The problem here was a greasy surface with polar edges. The site offered a phenylalanine, a leucine, valines and a run of prolines, which want to be covered by nonpolar or aromatic side chains. Beside them lay a histidine and strand and loop backbone, whose hydrogen-bonding groups pay a price if they are buried without a partner. A binder had to cover the grease without abandoning the polar groups.

The target was an REase AHJR-like domain-containing protein from Skermanella aerolata, possibly just one domain of it. The structures and binding effects I describe are all computed; plausible as they may be, none has been measured.

Target sequence: MASLDSSSERSILESLVPTLQAEGYHVLVQPPPFVLPPFMGSYRPDAVALKPGKNIAIEVVSPVRPGTGKTKKLQELFSPHRDWEFRIYYAPSSNADPAIGVATKESISQVLAGLSQIMDTAGGVPALLTAWAAFEAAGRVLAPDLLARPQTPLRLLEVLASEGYLTPEETDTMREILHVRNRAAHGDFNVAVGSEHLDRIMETIRSLLALWPDHKAS

The binder was a minibinder of 67 residues, and it was the first incumbent.

Starting binder: MSKKFEKILKKFAKIMRKAYGGDDDSKKEFRELEEEVKEAKKKGELTKEELKQLEQYFIFFHFVFFQ

Predicted structure:
């Protein structure tokens, strides 16, 4: 049914799980069919997050296929079930990502091109989480020896700033956005995320992409 | 996958089906399965990975049906 073979799709789920757990949810990634309620029929979500009376079915999809008929049918499937929420998170459409998460300029550009649609169809929180993933991917290419291992979002930001890849103004902006991102990643889904946040992080991502060796070589 | 783990999963799947169907015996059967897992753990019949999976599924049952 659902598969999480893409590293970017898995990365989005990995960032969501601790946030949902901190909010009190029990999270099952790739839940087996026997735990799912019968109303889901043949549908198998990528993850479920459970609280008494407040359950979430999580679907991670490529941004190049948003708003398909399958998505609308799934939203309708869940609509009569008030104790269930159906959530869609859009991932970068890259099946060629290396195992260590090295991104391509193409894959990051595709994420950026799809962010406004994610905002419109899934909301500001999913759009910001996706944009932050693109920011981290863009930065990792610039300092691969320092950022080869996983680190906290704050540590990644500090490395990029200390190595000179962010201006002081960009660094301050990204720290502000990081606070909003952390609230969202820790399950504060009432945090206000608007186009202003997306515009600022997109501008910073584009600035990082301009520093990439492949871009400089051309 | 151990034969014991497979048998436990099959029992758990049946219990889930009963619980979603509103069968009042499902909670009693679930508690009995919890004891079976505790005994299998004492006997070393389940790997650490198998126990972690069962713990997640059993917590799932508690969240859905005991709350």
């Amino acid at each position: 049914m659902a598969s999480l073979d893409s590293s970017s799709e898995r990365s989005i789920l990995e960032s969501l799980v601790p946030t949902l757990q901190a909010e009190g949810y029990h999270v099952l990634v790739q839940p087996p069919p026997f735990v799912l309620p019968p109303f889901m029929g043949s549908y198998r979500p990528d993850a479920v997050a459970l609280k008494p009376g407040k359950n979430i079915a999580i679907e991670v999809v490529s941004p190049v296929r948003p708003g398909t008929g399958k998505t609308k049918k799934l939203q309708e499937l869940f609509s009569p079930h008030r104790d269930w929420e159906f959530r869609i998170y859009y991932a970068p459409s890259s099946n060629a990502d290396p195992a260590i998460g090295v991104a391509t300029k193409e894959s990051i550009s595709q994420v950026l091109a799809g962010l406004s649609q994610i905002m419109d169809t899934a909301g500001g929180v999913p759009a910001l989480l996706t944009a932050w993933a693109a920011f981290e991917a863009a930065g990792r290419v610039l300092a691969p020896d320092l950022l080869a291992r996983p680190q906290t979002p704050l540590r990644l930001l500090e490395v990029l700033a200390s190595e000179g890849y962010l201006t002081p103004e960009e660094t301050d902006t990204m720290r502000e956005i990081l606070h909003v991102r952390n609230r969202a990643a820790h399950g504060d889904f009432n945090v206000a995320v608007g186009s202003e946040h997306l515009d600022r992080i997109m501008e910073t991502i584009r600035s990082l992409l301009a520093l990439w060796p492949d871009h400089k070589a051309s | 996958m151990s034969k014991k783990f497979e048998k436990i999963l099959k029992k758990f799947a049946k219990i889930m089906r009963k619980a979603y169907g509103g069968d009042d015996d499902s909670k009693k059967e679930f508690r009995e399965l919890e004891e079976e897992v505790k005994e299998a753990k004492k006997k070393g019949e389940l790997t650490k990975e198998e126990l972690k999976q069962l713990e997640q599924y059993f917590i799932f049952f508690h969240f859905v049906f005991f709350q």

Two binder helices did the work. On helix 1, F12 and A13 packed on target F34, M16 covered F34 and V35, and Y20 lay over V35, L36, P37 and P38 while its side chain hydrogen-bonded to the backbone of V35. On helix 3, Q56 made a backbone hydrogen bond to H26, Y57 covered L28, P32 and F34, I59 sat on H26, F60 packed on L28, V35 and L50, and F63 covered H26, L50 and P52. Q67, in the tail, rested on P52.

The first step paired L9W on helix 1 with F60M on helix 3. Our model suggested that the pair hinders recognition of the target. L9 had made only marginal contact with target F34; W9 packed on both P32 and F34. M60 kept F60's three neighbors, L28, V35 and L50, but Y57 lost its contact with F34. Perhaps the flat ring of F60 suited this patch better than a flexible thioether chain, though the pair can't be separated. The incumbent stayed.

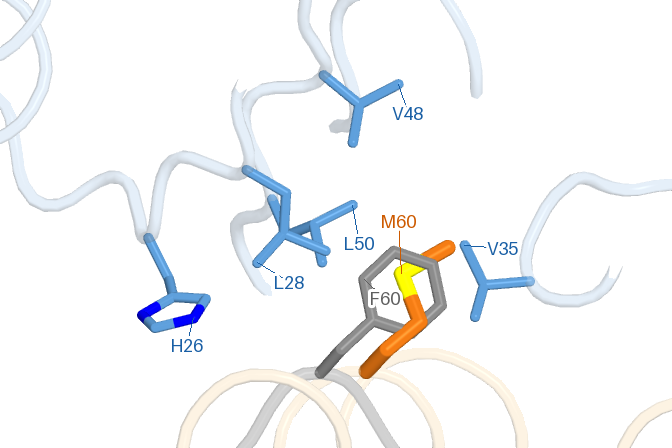
Close-up of F60M, with the old side chain gray, the new one orange and target residues H26, L28, V35, V48 and L50 blue. Only one of the repeated predictions is pictured each time, with dashes for its possible hydrogen bonds; the description keeps to bonds found in a majority of the models.

The second step was Q67N, in the C-terminal tail. Following this substitution, the binder was expected to bind the target about as tightly as the incumbent. Q67 had packed on target P52, and so did N67. Both side chains are uncharged amides, differing by one methylene, which may be why little changed. F60 also picked up V48. The incumbent was kept.

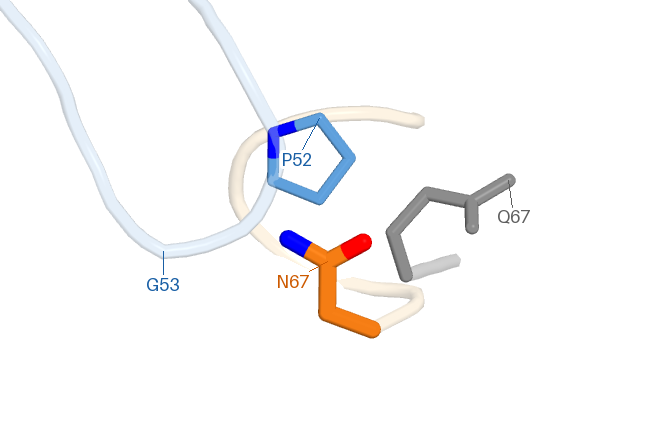
Close-up of Q67N beside target residues P52 and G53.

Next, L9F was tried alone. The binder bearing it was predicted to engage the target far less tightly than the incumbent did. L9 sat at the margin of the interface, just reaching target F34. With F9 the model settled on no trustworthy arrangement, so its contacts can't be read. The bulkier ring may have fitted poorly here, but that is only an inference. The incumbent stood.

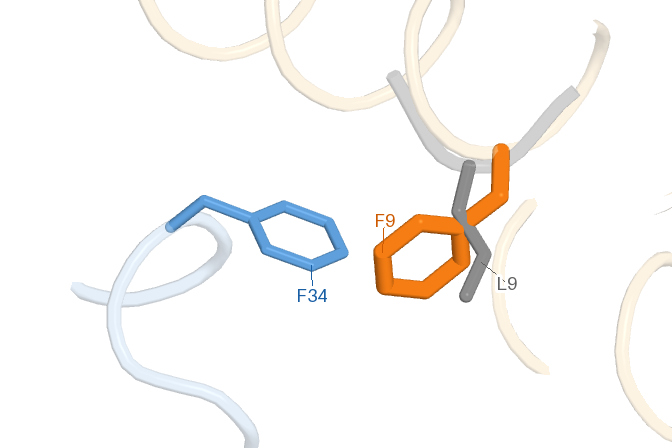
Close-up of L9F near target residue F34.

Then came L9A together with F12W, both on helix 1. Predicted outcome: a large loss of affinity. F12 had packed squarely on target F34, with L9 at its edge. Again no dependable placement emerged, so there were no new contacts to interpret. Alanine gives up most of leucine's greasy surface and tryptophan is bulkier than phenylalanine, but which mattered is unknown. The incumbent was unchanged.

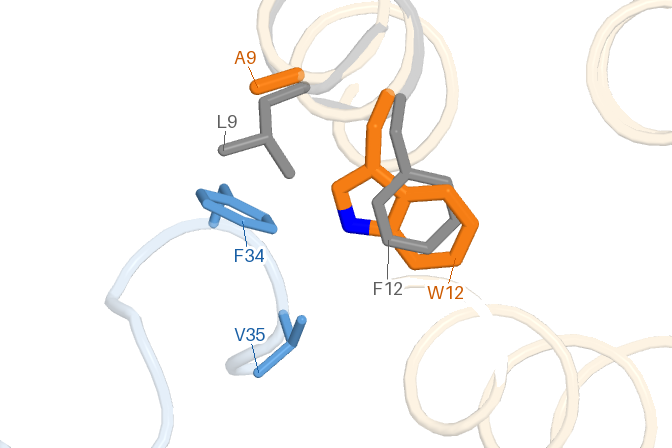
Close-up of F12W and L9A, the variant laid onto the earlier design's pose, with target residues F34 and V35.

The following step was F63L, near the end of helix 3. After this substitution, predicted binding to the target was greatly enhanced. F63 had packed on target H26, L50 and P52, and L63 touched the same three, while F60 gained V48. The contact list hardly explains so large an effect; a smaller, still greasy side chain may simply have fitted better. This design became the incumbent.

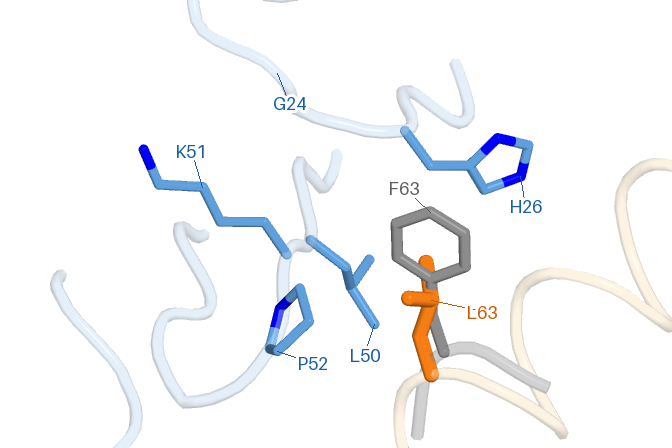
Close-up of F63L with target residues G24, H26, L50, K51 and P52.

Step six was Y20L, on helix 1. After it, the computed affinity for the target was far lower. Y20 had spread over V35, L36, P37 and P38 and hydrogen-bonded through its side chain to the backbone of V35. Leucine is greasy but has no hydroxyl, so it could not make that bond, a likely part of the loss. The model gave no reliable pose for L20, so its actual contacts remain unknown. The incumbent remained.

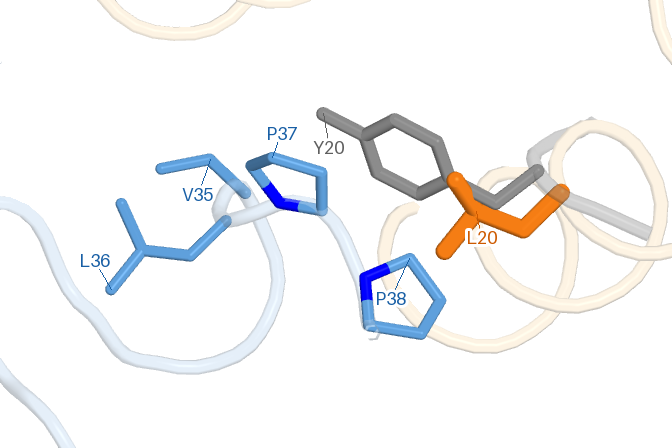
Close-up of Y20L, the variant laid onto the earlier design's pose, with target residues V35, L36, P37 and P38.

Then F12P was combined with L63V. Our model suggested that the pair strongly hinders recognition of the target. P12 still packed on target F34, and V63 held H26 and L50 but exchanged P52 for K51. Elsewhere, M16 lost V35, and Q56 lost both its packing on H26 and its backbone hydrogen bond there. Proline often disturbs helices, which may have contributed, but the two substitutions were not tested apart. The incumbent carried on.

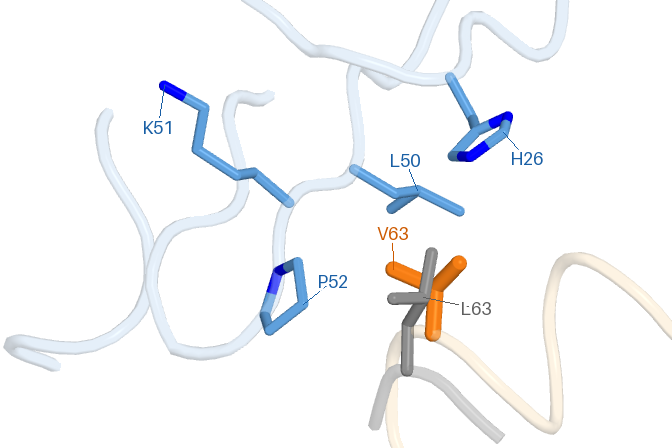
Close-up of L63V with target residues H26, L50, K51 and P52.

E49K, on helix 3, came next. Following this substitution, the binder was expected to bind the target about as tightly as the incumbent. Neither E49 nor K49 had a lasting contact with the target. Reversing a charge can matter a great deal inside an interface; out here, it apparently had nothing close to act on. The incumbent was retained.

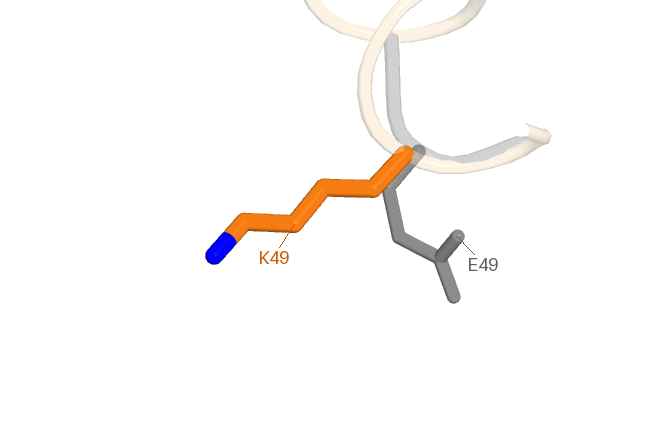
Close-up of E49K, where no target residue is close enough to be drawn.

The next step joined M16Y on helix 1 to L63A on helix 3. The binder bearing both was predicted to engage the target far less tightly than the incumbent did. M16 had covered target F34 and V35, and L63 had covered H26, L50 and P52. The model found no convincing pose for the pair. Alanine offers much less greasy surface than leucine, a plausible contributor, but tyrosine at 16 may equally have been at fault. The incumbent held.

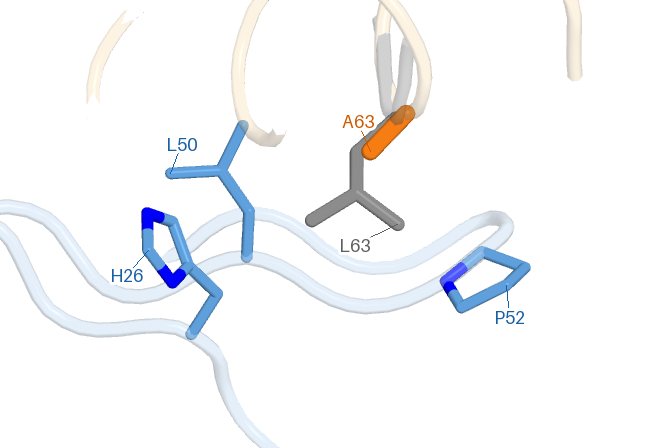
Close-up of L63A, the variant laid onto the earlier design's pose, with target residues H26, L50 and P52.

Y20H was then paired with L63V. Predicted outcome: a loss of affinity. H20 kept the side-chain hydrogen bond to the backbone of V35 and still packed on L36, P37 and P38, but no longer on V35 itself. V63 kept H26, L50 and P52 and added K51, while F60 gained W84. Against that, M16 lost F34, and Q56 again lost its packing and backbone hydrogen bond at H26. Histidine is smaller and more polar than tyrosine, so it may have covered the grease less well; the pairing leaves that open. The incumbent was untouched.

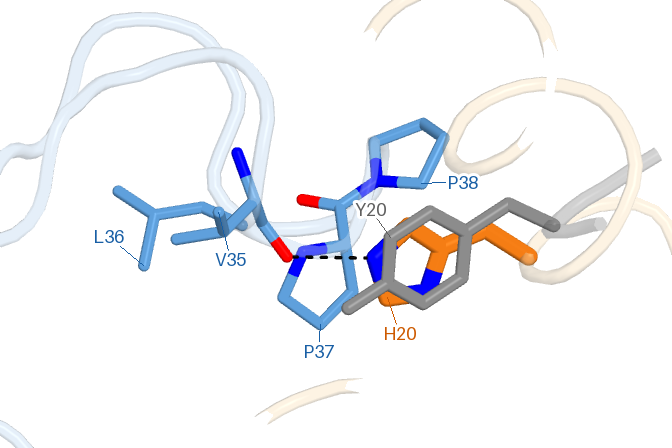
Close-up of Y20H with target residues V35, L36, P37 and P38.

The step after that put E6L on helix 1 together with V64M on helix 3. Following these substitutions, predicted binding to the target was enhanced, a plain gain. Position 6 had no lasting target contact before or after. V64 had only grazed target L50, whereas M64 packed on it. Methionine's longer nonpolar chain offers a reasonable explanation, although E6L could have helped in some way the contacts don't show. Both substitutions went into the new incumbent.

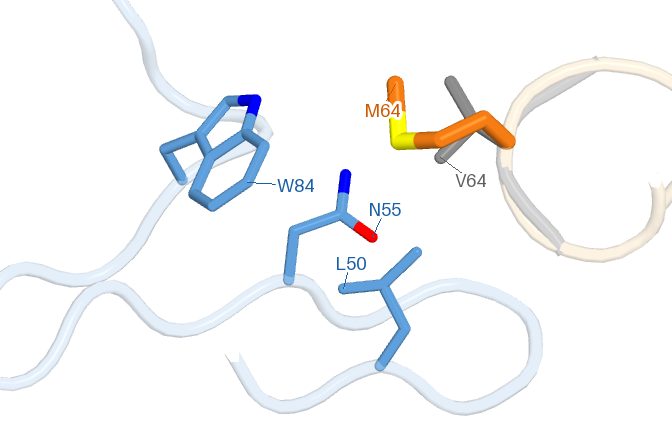
Close-up of V64M, the old binder laid onto the new pose, with target residues L50, N55 and W84.

L63K followed, alone. After it, the computed affinity for the target was lower. L63 had packed on H26, L50 and P52; K63 kept the first two and lost P52. A charged amine is costly to bury against nonpolar side chains, which probably suited this patch badly. The incumbent stayed in place.

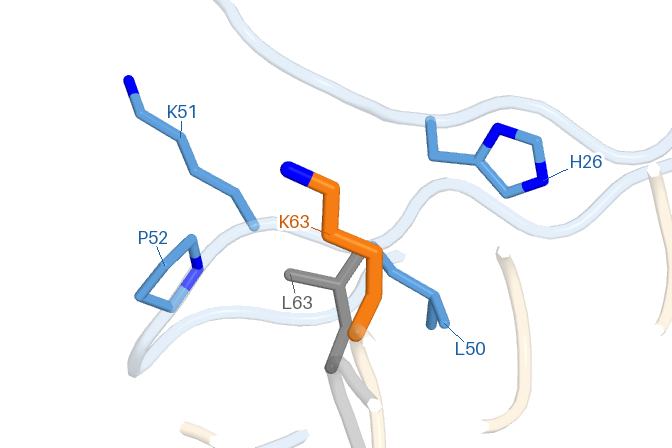
Close-up of L63K with target residues H26, L50, K51 and P52.

Next, I59T and F60M were made together on helix 3. Our model suggested that the pair hinders recognition of the target. T59 still packed on H26, and M60 kept L28, V35 and L50 but lost V48. Y57 gained V35, while M64 let go of L50. Both substitutions removed greasy or aromatic surface, a likely cost, though its split between them is unknown. The incumbent was not replaced.

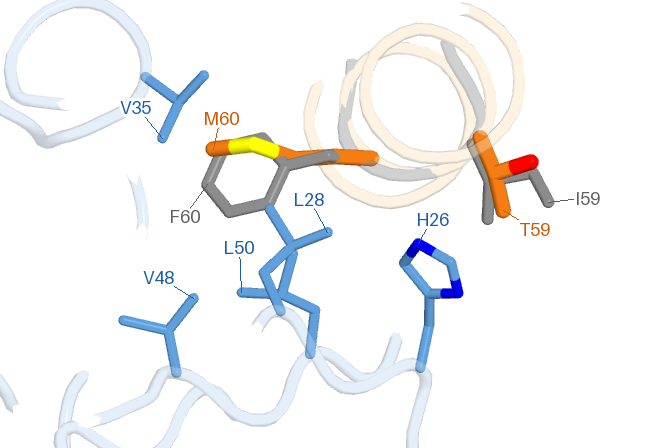
Close-up of F60M and I59T with target residues H26, L28, V35, V48 and L50.

K3R on helix 1 then joined L63I on helix 3. Following these substitutions, the binder was expected to bind the target about as tightly as the incumbent. Position 3 had no lasting target contact with either residue. I63 kept H26, L50 and P52 and added K51. Isoleucine and leucine are isomers, equally greasy, so a similar result is unsurprising. The incumbent continued.

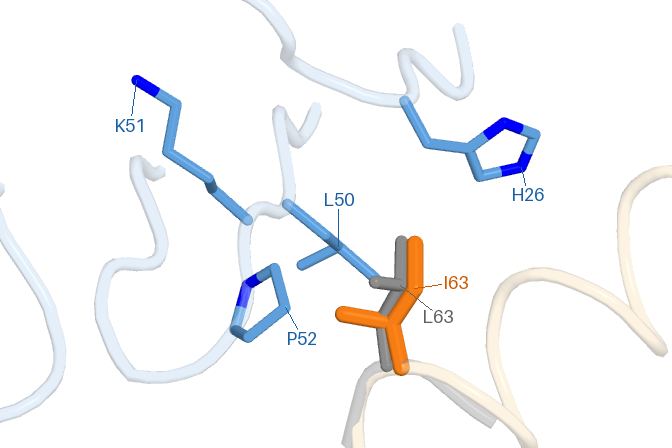
Close-up of L63I with target residues H26, L50, K51 and P52.

E49K was tried again, now on the incumbent carrying L6 and M64. The binder bearing it was predicted to engage the target about as tightly as the incumbent did. As before, neither side chain found a steady target partner, which fits the small effect. The incumbent was kept.

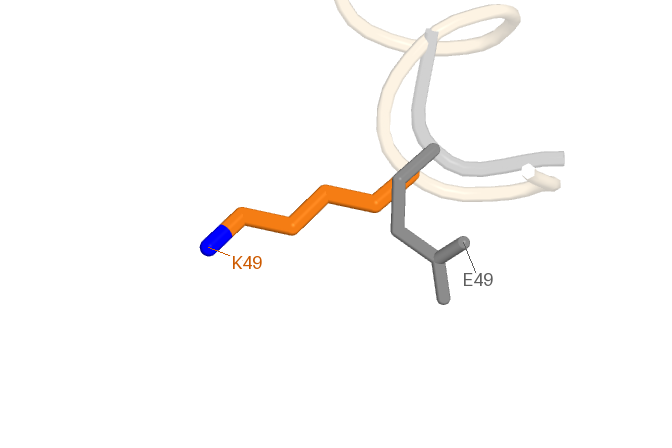
Close-up of E49K in the later design, again with no target residue close enough to be drawn.

The last step combined F12L on helix 1 with F60Y on helix 3. Predicted outcome: no clear change in affinity. L12 still packed on F34. Y60 kept L28, V35, V48 and L50, and its side chain added a hydrogen bond to the backbone of V35; Q67 regained P52. Tyrosine keeps the aromatic ring, which may be why it was tolerated, but a gain at one position could have hidden a cost at the other. The incumbent stood.

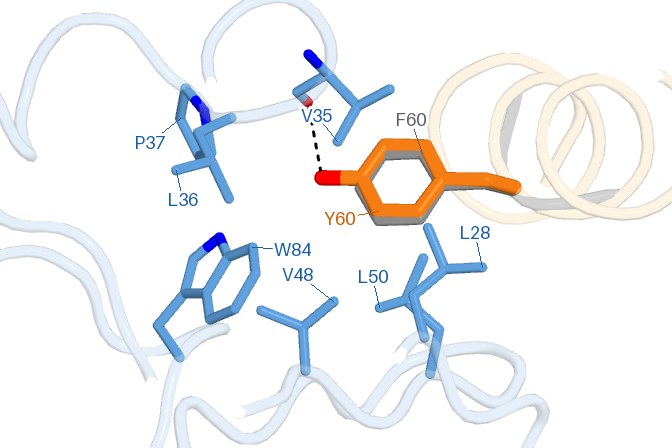
Close-up of F60Y with target residues L28, V35, L36, P37, V48, L50 and W84.

The overall best was therefore the design carrying F63L, E6L and V64M, predicted to bind far better than the starting binder, with a confidently modelled interface.

Final binder: MSKKFLKILKKFAKIMRKAYGGDDDSKKEFRELEEEVKEAKKKGELTKEELKQLEQYFIFFHLMFFQ

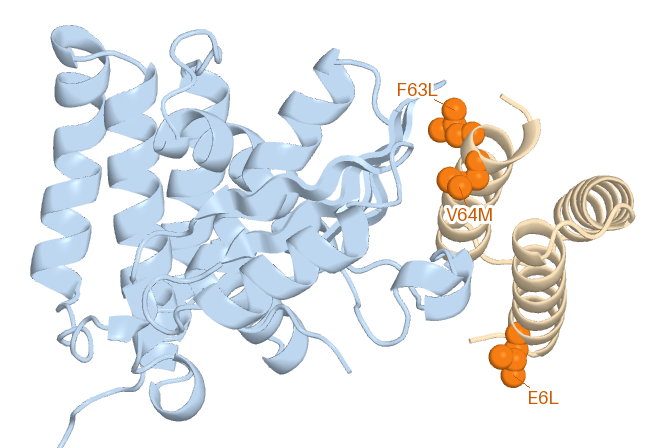
The whole final complex, target pale blue and binder pale orange, with the side chains that differ from the start as orange spheres.

So what did this target want? The predictions favor a greasy, medium-sized side chain at 63, over H26, L50 and P52. Leucine beat phenylalanine outright, isoleucine was tolerated alongside K3R, and lysine alone was worse. Valine and alanine appeared only in losing pairs, so the case against them is weaker. At 20, keep the tyrosine: it covers the prolines and bonds to the V35 backbone. Leucine failed there alone, and histidine only in company.

At 60, an aromatic ring looks best, since tyrosine was tolerated in a pair and methionine was in two losing ones. At 12, leucine passed in a pair, while tryptophan and proline sat in failing ones; a greasy residue that keeps the helix intact seems the safer choice over F34. Leave L9 alone, because phenylalanine there was strongly disfavored by itself. Methionine at 64 is promising over L50, though it arrived with E6L. M16 and I59 are best kept, on the thinner evidence of one losing pair each. Q56, never changed itself, supplies the polar partner for H26.

Avoid burying charge in the greasy patch, and don't expect much from charge swaps at 49, out of the target's reach.